Redesigning a nanobody against a bacterial GIY-YIG domain protein

The target was a bacterial GIY-YIG domain-containing protein, from a family best known for its nucleases. The binder was a nanobody of 124 residues. Every structure and every binding outcome described here was computed, and none has been tested at the bench. Residues are numbered sequentially along each chain shown, so the nanobody numbers do not follow an antibody scheme.

Target sequence: MKSFYAYIMASKRNGTLYVGSTSDLIKRVWEHKNKVIPGFSARYNVHILVYYEVHETYIEAARREKRFKNWCRQWKLNLIEELNPEWRDLYEEICS

Starting nanobody: QVQLQESGGGLVQPGGSLRLSCAASGRTDGTKIAGWFRQAPGKGREFVASILWKSGTTDYTDSVKGRFTISRDNAKNTMYLQMNNLKPEDTATYYCARPKPGYRSIFSRELAHWGQGTQVTVSS

Folding the sequences together gives this model.
């Protein structure tokens, strides 16, 4: 089954947040870490994968991303703090 | 193992209200997120609402926002969906979901427990 992802990147604990969705999470996070994606995430060094979730379809992941972008910052922080309270970089988890 | 039991479905006229319940039994410690999905005949599964267990932070699909309210009662290990101003397009089997042990997501069937469903029918 092909998987799709909604995810949140951060610059540091309680730092600048970036929301996205993708069908290839490993590649997309690598692109953020290496600043090959122009714009906001490169400008603010948003390089830590602090949250991700698996979706079964592209549309579900994209709709979740859109809702995340409409959430206030505190709701995104609630999600991160409840699901990844140590703000660990989950990139190693998805690459193993 | 977690077992989920939905209840509260039924037949209702447009504009009416129903309250769905999802009681969980078995191991539910460490639950961080829970939610509701629905499936109409001949259609795929659709996300309805989710709640973060600790903060109570909610999320809704656009078509139900302002009409449906998800909530939880930790003491009863039960999640609810209050459905107001029901419309015929809300007709579906409604399923609750919680992550399987060790997982954090309800958005993939492989990673989540689902109940058997409760039918909601909205018609004149």
């Amino acid at each position: 089954m092909k998987s799709f992802y909604a995810y949140i990147m951060a610059s540091k604990r309680n730092g600048t947040l970036y929301v996205g969705s993708t069908s290839d999470l490993i590649k997309r996070v690598w692109e953020h870490k290496n600043k090959v994606i122009p714009g906001f995430s490169a400008r603010y060094n948003v390089h830590i994968l602090v949250y991700y979730e698996v979706h079964e379809t592209y549309i579900e992941a994209a709709r979740r991303e859109k809702r995340f972008k409409n959430w206030c910052r505190q709701w995104k922080l609630n999600l991160i703090e409840e699901l990844n309270p140590e703000w660990r970089d989950l990139y190693e988890e998805i690459c193993s | 193992q977690v077992q989920l039991q939905e209840s509260g479905g039924g037949l209702v006229q447009p504009g009416g209200s129903l309250r769905l319940s999802c009681a969980a039994s078995g191991r539910t410690d460490g639950t961080k997120i829970a939610g509701w999905f629905r499936q109409a005949p001949g259609k795929g599964r659709e996300f309805v609402a989710s709640i973060l267990w600790k903060s109570g932070t909610t999320d809704y699909t656009d078509s139900v926002k302002g009409r449906f309210t998800i909530s939880r009662d930790n003491a009863k290990n039960t999640m609810y969906l209050q459905m107001n101003n029901l419309k015929p397009e809300d007709t579906a089997t409604y399923y609750c979901a919680r992550p399987k042990p060790g997982y954090r997501s309800i958005f993939s069937r492989e990673l989540a427990h689902w109940g058997q469903g409760t039918q909601v029918t909205v018609s004149s």

In its modelled pose, the starting nanobody sat across a strand segment of the target, Y51 to H55, and the helices beside it. CDR2 covered the helical side. There, binder S55 and K54 hydrogen-bonded to target E82, L52 packed against N78, L79 and E82, T57 met W75 and N78, and D59 formed salt bridges with R64 and R67. K32 in CDR1 bonded to the main chain of E82 and packed on L83. CDR3 covered the strand: F107 lay against E53, H55 and R64, S108 and L111 touched V54, and R109 paired with E56. At the other edge, R104 formed a salt bridge with E93. This was the first baseline.

The first mutant combined K54R in CDR2 with F107W in CDR3. Our model suggests that the pair hinders recognition of the target, so the baseline stayed. R54 kept its main-chain hydrogen bond to E82 but lost its packing there, while W107 still packed on E53, H55 and R64. Packing by F47 and D59 on R67 and by S55 on N78 also disappeared, which may account for the decline. The two mutations cannot be separated.

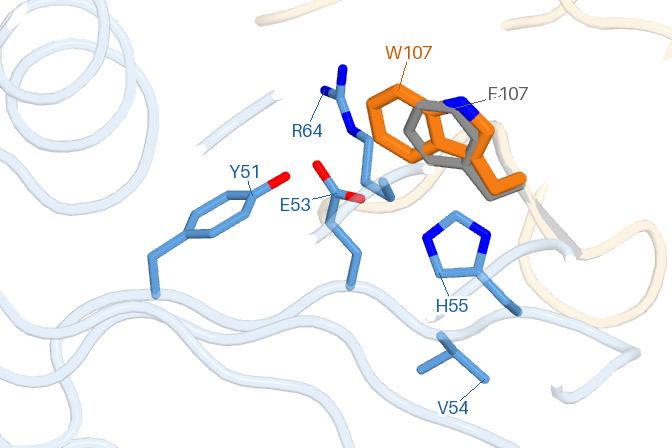
Close-up of F107W, with the old side chain in gray, the new one in orange and target residues Y51, E53, V54, H55 and R64 in blue. Here and below, any dashes link polar atoms that lie close in one sampled model; some don't hold up in repeat predictions, and the text doesn't count them.

Next came T58K in CDR2 with F107Y in CDR3. With both, the binder likely ranks above the baseline, and both were carried forward. Position 58 had only marginal contact with the target before and after. Y107 kept the packing of F107 on E53, H55 and R64 and added a hydrogen bond to R64. That polar contact from the new hydroxyl may have helped, although T58K was not tested apart from it.

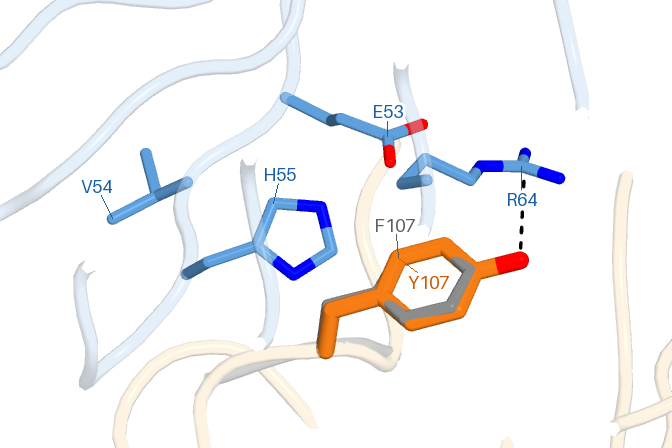
Close-up of F107Y with target residues E53, V54, H55 and R64.

Y107I then replaced the new tyrosine with a branched aliphatic side chain. Predicted binding to the target moved sharply downward, and Y107 was retained. I107 still packed on E53 and H55 but lost both the packing on R64 and the hydrogen bond to it. Isoleucine has no polar group to offer an arginine, a likely part of the problem. D59 also lost its packing on R67, and R109 its main-chain bond to E56.

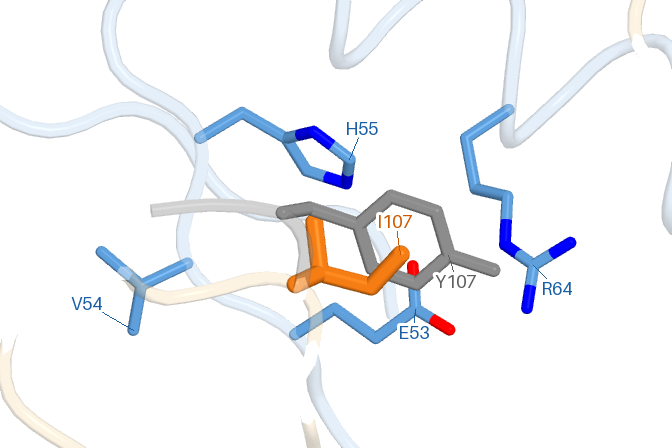
Close-up of Y107I with target residues E53, V54, H55 and R64.

The following mutant carried R104F in CDR3. Our model suggests that this mutation hinders recognition of the target, and R104 stayed in the baseline. The arginine had packed on Y51 and formed a salt bridge with E93. F104 packed on L83 instead, and having no charge it could not replace the salt bridge, whose loss probably outweighed the new hydrophobic contact.

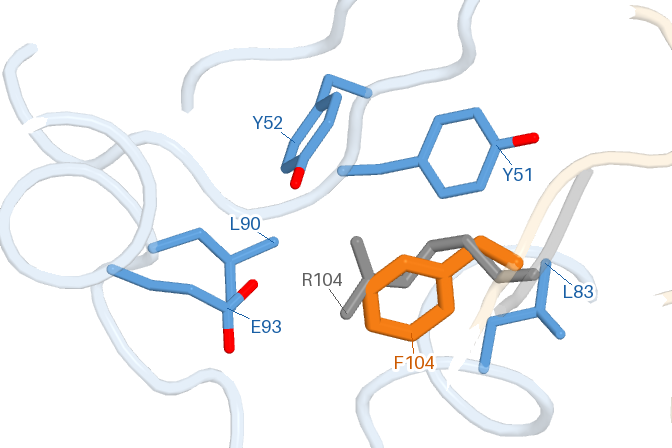
Close-up of R104F with target residues Y51, Y52, L83, L90 and E93.

W53V trimmed a large aromatic residue in CDR2. With it, the binder likely ranks alongside the baseline, which was left unchanged. Both W53 and V53 made only slight contact with E82, so little was at stake in the swap. The hydrogen bond from S105 to the main chain of V54 was lost in this model, without a visible penalty.

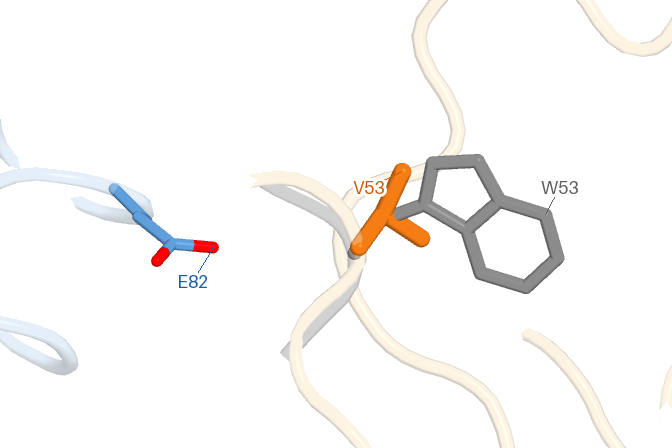
Close-up of W53V with target residue E82.

W53V was then tried again, this time together with S105Y in CDR3. Predicted binding went downward, and neither mutation was kept. Y105 reached more of the strand, packing on Y51, Y52 and E53, and its hydrogen bond moved from the main chain of V54 to that of Y52. Since W53V alone had been neutral, the drop seems tied to Y105 or to the combination. The contacts, which look richer, do not explain it.

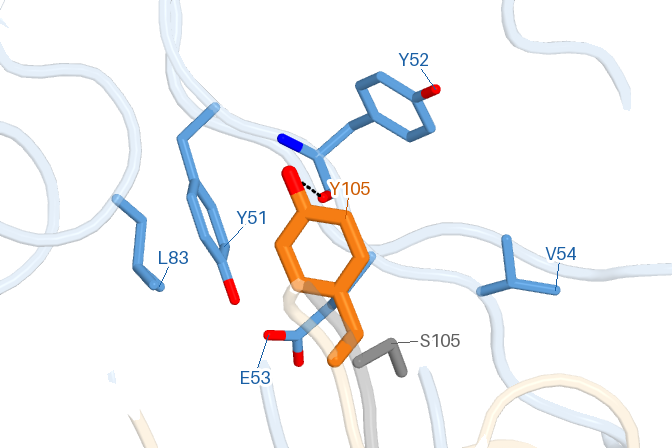
Close-up of S105Y with target residues Y51, Y52, E53, V54 and L83.

L111S removed a hydrophobic side chain near the end of CDR3. Our model suggests that it enhances recognition of the target, and S111 joined the baseline. L111 had packed on V54, whereas S111 made no lasting contact with the target. S108 gained packing on E56, and S105 lost its bond to the main chain of V54. These changes do not clearly explain the gain, but they suggest that the leucine's contact was dispensable.

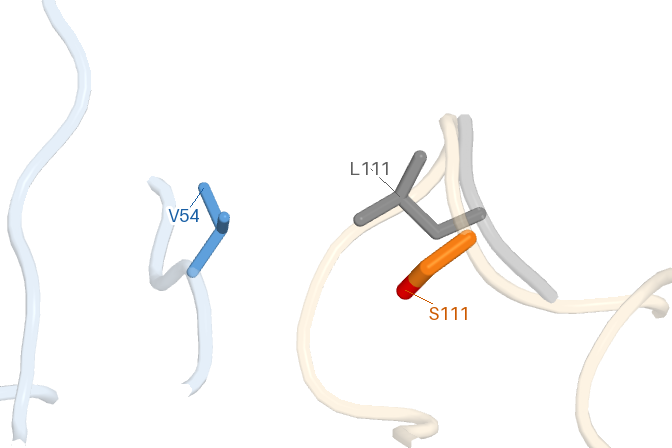
Close-up of L111S with target residue V54.

The next mutant paired T57G in CDR2 with S108A in CDR3. With these two, the binder likely ranks far below the baseline, which was kept. G57 lost the packing on W75 and the hydrogen bond to N78, as expected for a residue without a side chain. A108 still packed on V54 and E56 and also touched H55. The contacts point towards the loss at position 57, but the two mutations were not tested separately here.

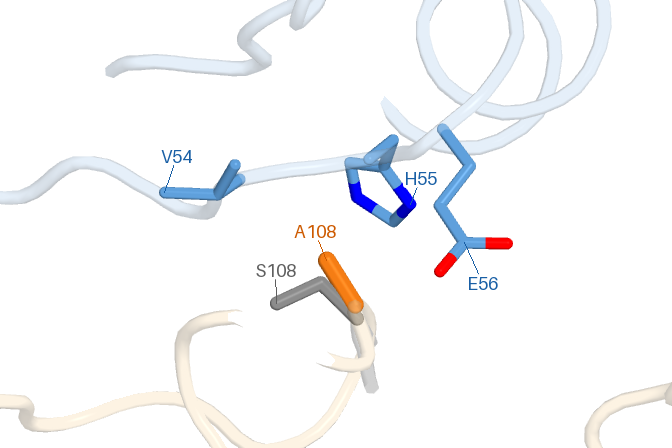
Close-up of S108A with target residues V54, H55 and E56.

Y107I returned, now joined by R109N. Predicted binding to the target fell steeply, and both original residues stayed. I107 packed only on H55, and N109 lost every steady contact with E56. Asparagine is shorter than arginine and uncharged, so it is poorly suited to an acidic partner. Y107I had already been strongly unfavorable alone, so the share due to R109N is unclear.

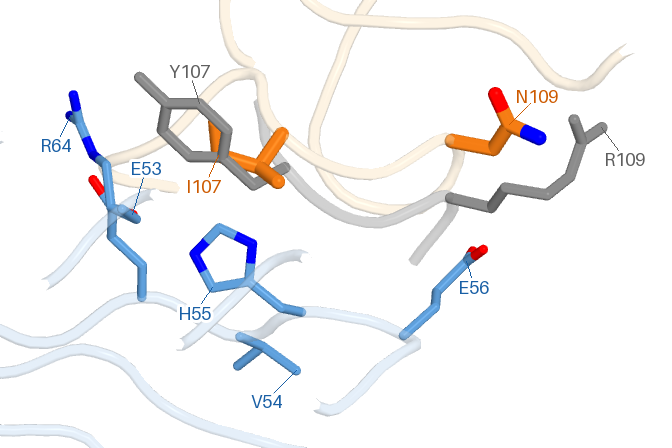
Close-up of Y107I and R109N with target residues E53, V54, H55, E56 and R64.

Y107R put a positive charge at the same position. Our model suggests that it greatly hinders recognition of the target, and Y107 was kept. R107 still packed on H55 and R64, but it lost E53 and the hydrogen bond, and it set a second positive charge close to R64. Repulsion between the two is a plausible reason for the drop.

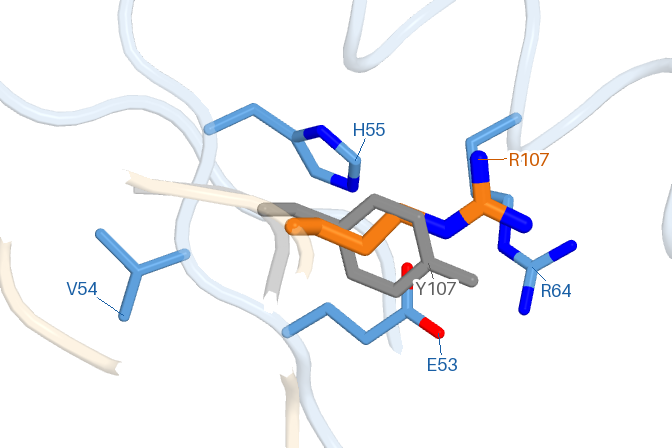
Close-up of Y107R with target residues E53, V54, H55 and R64.

S55R enlarged a small residue in CDR2. With it, the binder likely ranks far below the baseline, so S55 remained. R55 packed on N78, E81 and E82 and kept its main-chain hydrogen bond to E82, but the side-chain bond to E82 was gone. K32 also lost its bond to the main chain of E82. The bulk of arginine may have disturbed this close contact, despite the acidic surroundings.

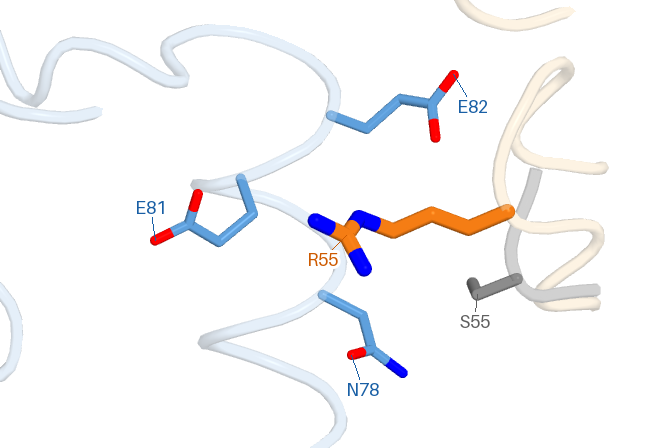
Close-up of S55R with target residues N78, E81 and E82.

S50R in CDR2 was combined with S108L in CDR3. Predicted binding moved strongly downward, and neither was adopted. S50 had only grazed R64, while S108 had packed on V54 and E56. The model of the mutant was too uncertain for its new contacts to be read. Placing an arginine near R64 is an obvious concern, but the fault cannot be assigned to either mutation.

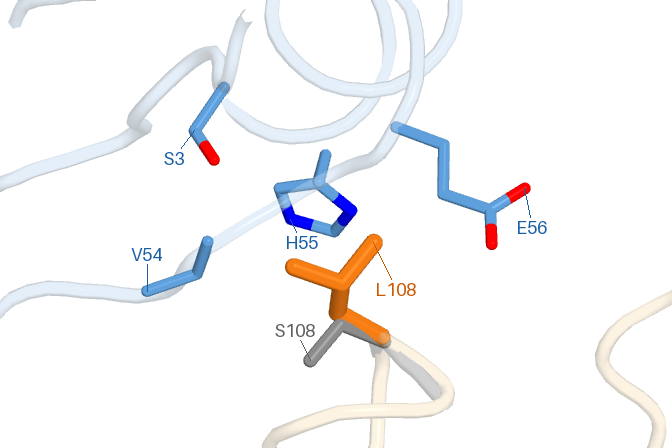
Close-up of S108L with target residues S3, V54, H55 and E56.

Another double mutant joined S55V and D59S, both in CDR2. Our model suggests that the pair severely hinders recognition of the target, and the baseline held. S55 had bonded to E82 through both main chain and side chain, and D59 had formed salt bridges with R64 and R67. Valine cannot make the side-chain bond, and serine carries no charge for the arginines. The pose was again too uncertain to show what replaced these contacts, or which loss mattered more.

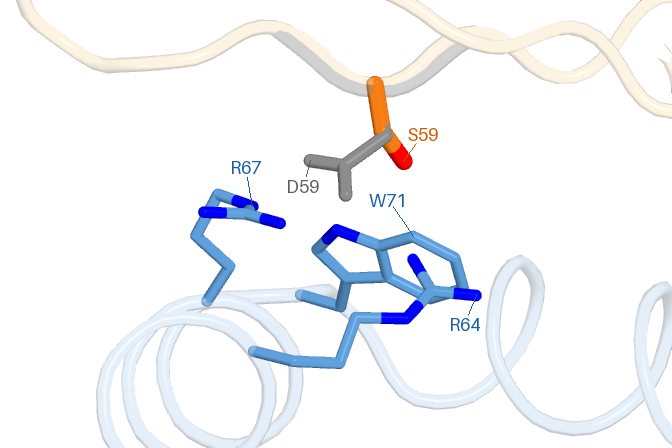
Close-up of D59S, laid onto the earlier design's pose, with target residues R64, R67 and W71.

T57Q lengthened the side chain at position 57. With it, the binder likely ranks below the baseline, and T57 stayed. Q57 kept the packing on W75 and the hydrogen bond to N78, and added a bond to the main chain of W75. S55, however, lost its packing on N78. The longer side chain may have cost its neighbor that contact, but the contacts at position 57 itself do not explain the result.

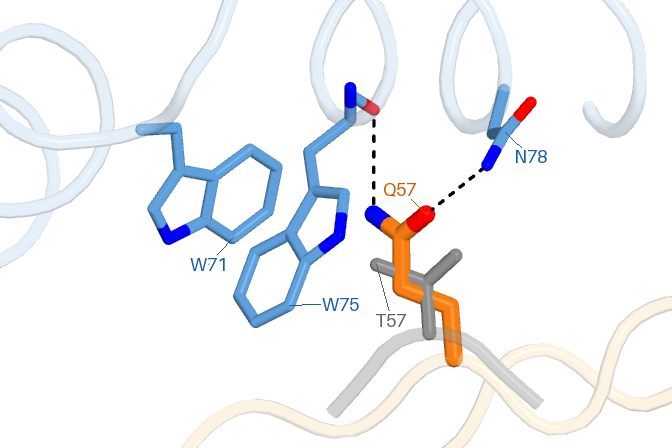
Close-up of T57Q with target residues W71, W75 and N78.

S105Y came back, this time with Y107S, so that the tyrosine in effect moved two positions along CDR3. Predicted binding to the target went upward, and both mutations entered the baseline. Y105 packed on Y52, E53 and V54, where S105 had made only light contact. S107 gave up the packing on E53 and R64 and the bond to R64, but it still touched H55 and its side chain bonded to the main chain of V54. The new aromatic contact at 105 may have compensated for the one lost at 107, though neither mutation was tested alone on this baseline.

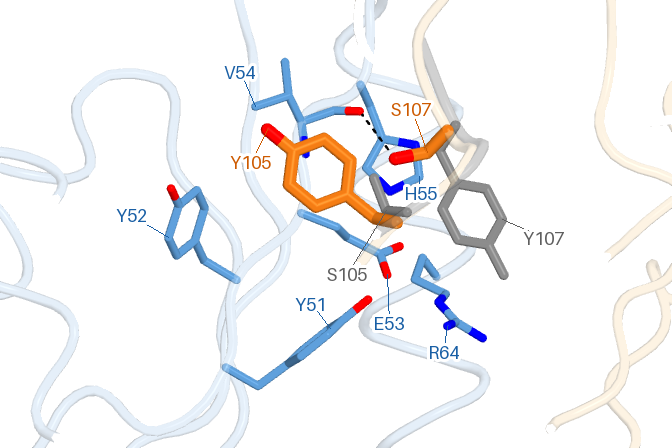
Close-up of Y107S and S105Y with target residues Y51, Y52, E53, V54, H55 and R64.

Y105F removed only the hydroxyl of the new tyrosine. Our model suggests that this hinders recognition of the target, and Y105 was kept. F105 shifted its packing from Y52, E53 and V54 to E53, H55 and R64. Both residues are aromatic, so the ring alone does not seem to be enough. The polar hydroxyl may favor the tyrosine's placement.

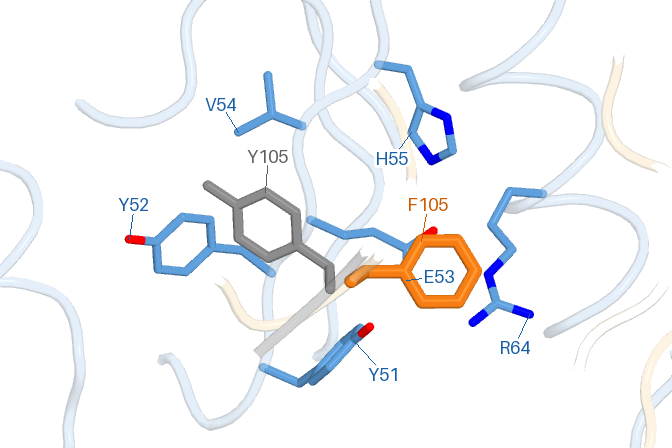
Close-up of Y105F with target residues Y51, Y52, E53, V54, H55 and R64.

The best design overall was therefore the one carrying T58K, S105Y, F107S and L111S relative to the start. It was predicted to bind far better than the starting nanobody, with a confidently modelled interface.

Final nanobody: QVQLQESGGGLVQPGGSLRLSCAASGRTDGTKIAGWFRQAPGKGREFVASILWKSGTKDYTDSVKGRFTISRDNAKNTMYLQMNNLKPEDTATYYCARPKPGYRYISSRESAHWGQGTQVTVSS

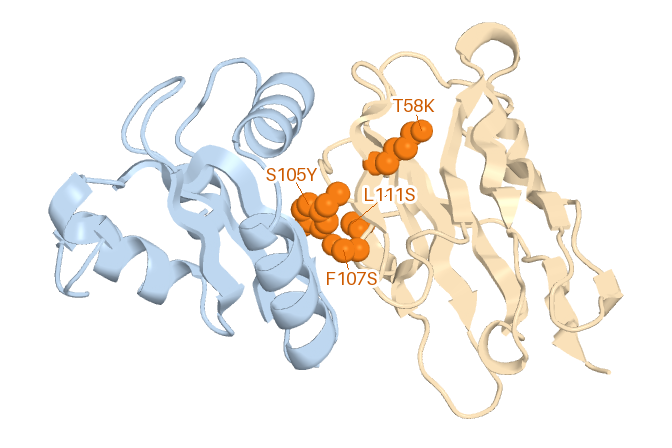
The whole final complex, with the target in pale blue, the binder in pale orange and the side chains that differ from the start shown as orange spheres.

Taken together, the predictions favor a binder that matches this target's charges and keeps its CDR2 contacts compact. Around E82 and N78, they favor a small, hydrogen-bonding residue such as S55; arginine was strongly unfavorable there, and valine fared badly alongside D59S. Threonine suited position 57 better than glutamine, and glycine did poorly in a pair. An acid at 59 fits R64 and R67, though its loss was never isolated. An arginine at 104 is favored opposite E93, and R109 suits E56, with the support for R109 coming only from a double mutant.

Along the strand, positions 105 and 107 are best considered together. Tyrosine at 105 was favored with serine at 107, but not in the earlier pairing with W53V while Y107 was present. At 107, isoleucine and arginine were both strongly unfavorable, so a greasy aliphatic side chain or a positive charge near R64 is best avoided. Position 111 did not need its leucine, and position 53 tolerated valine. Extra contacts alone were a poor guide, since several mutants gained them and were still predicted to bind less well.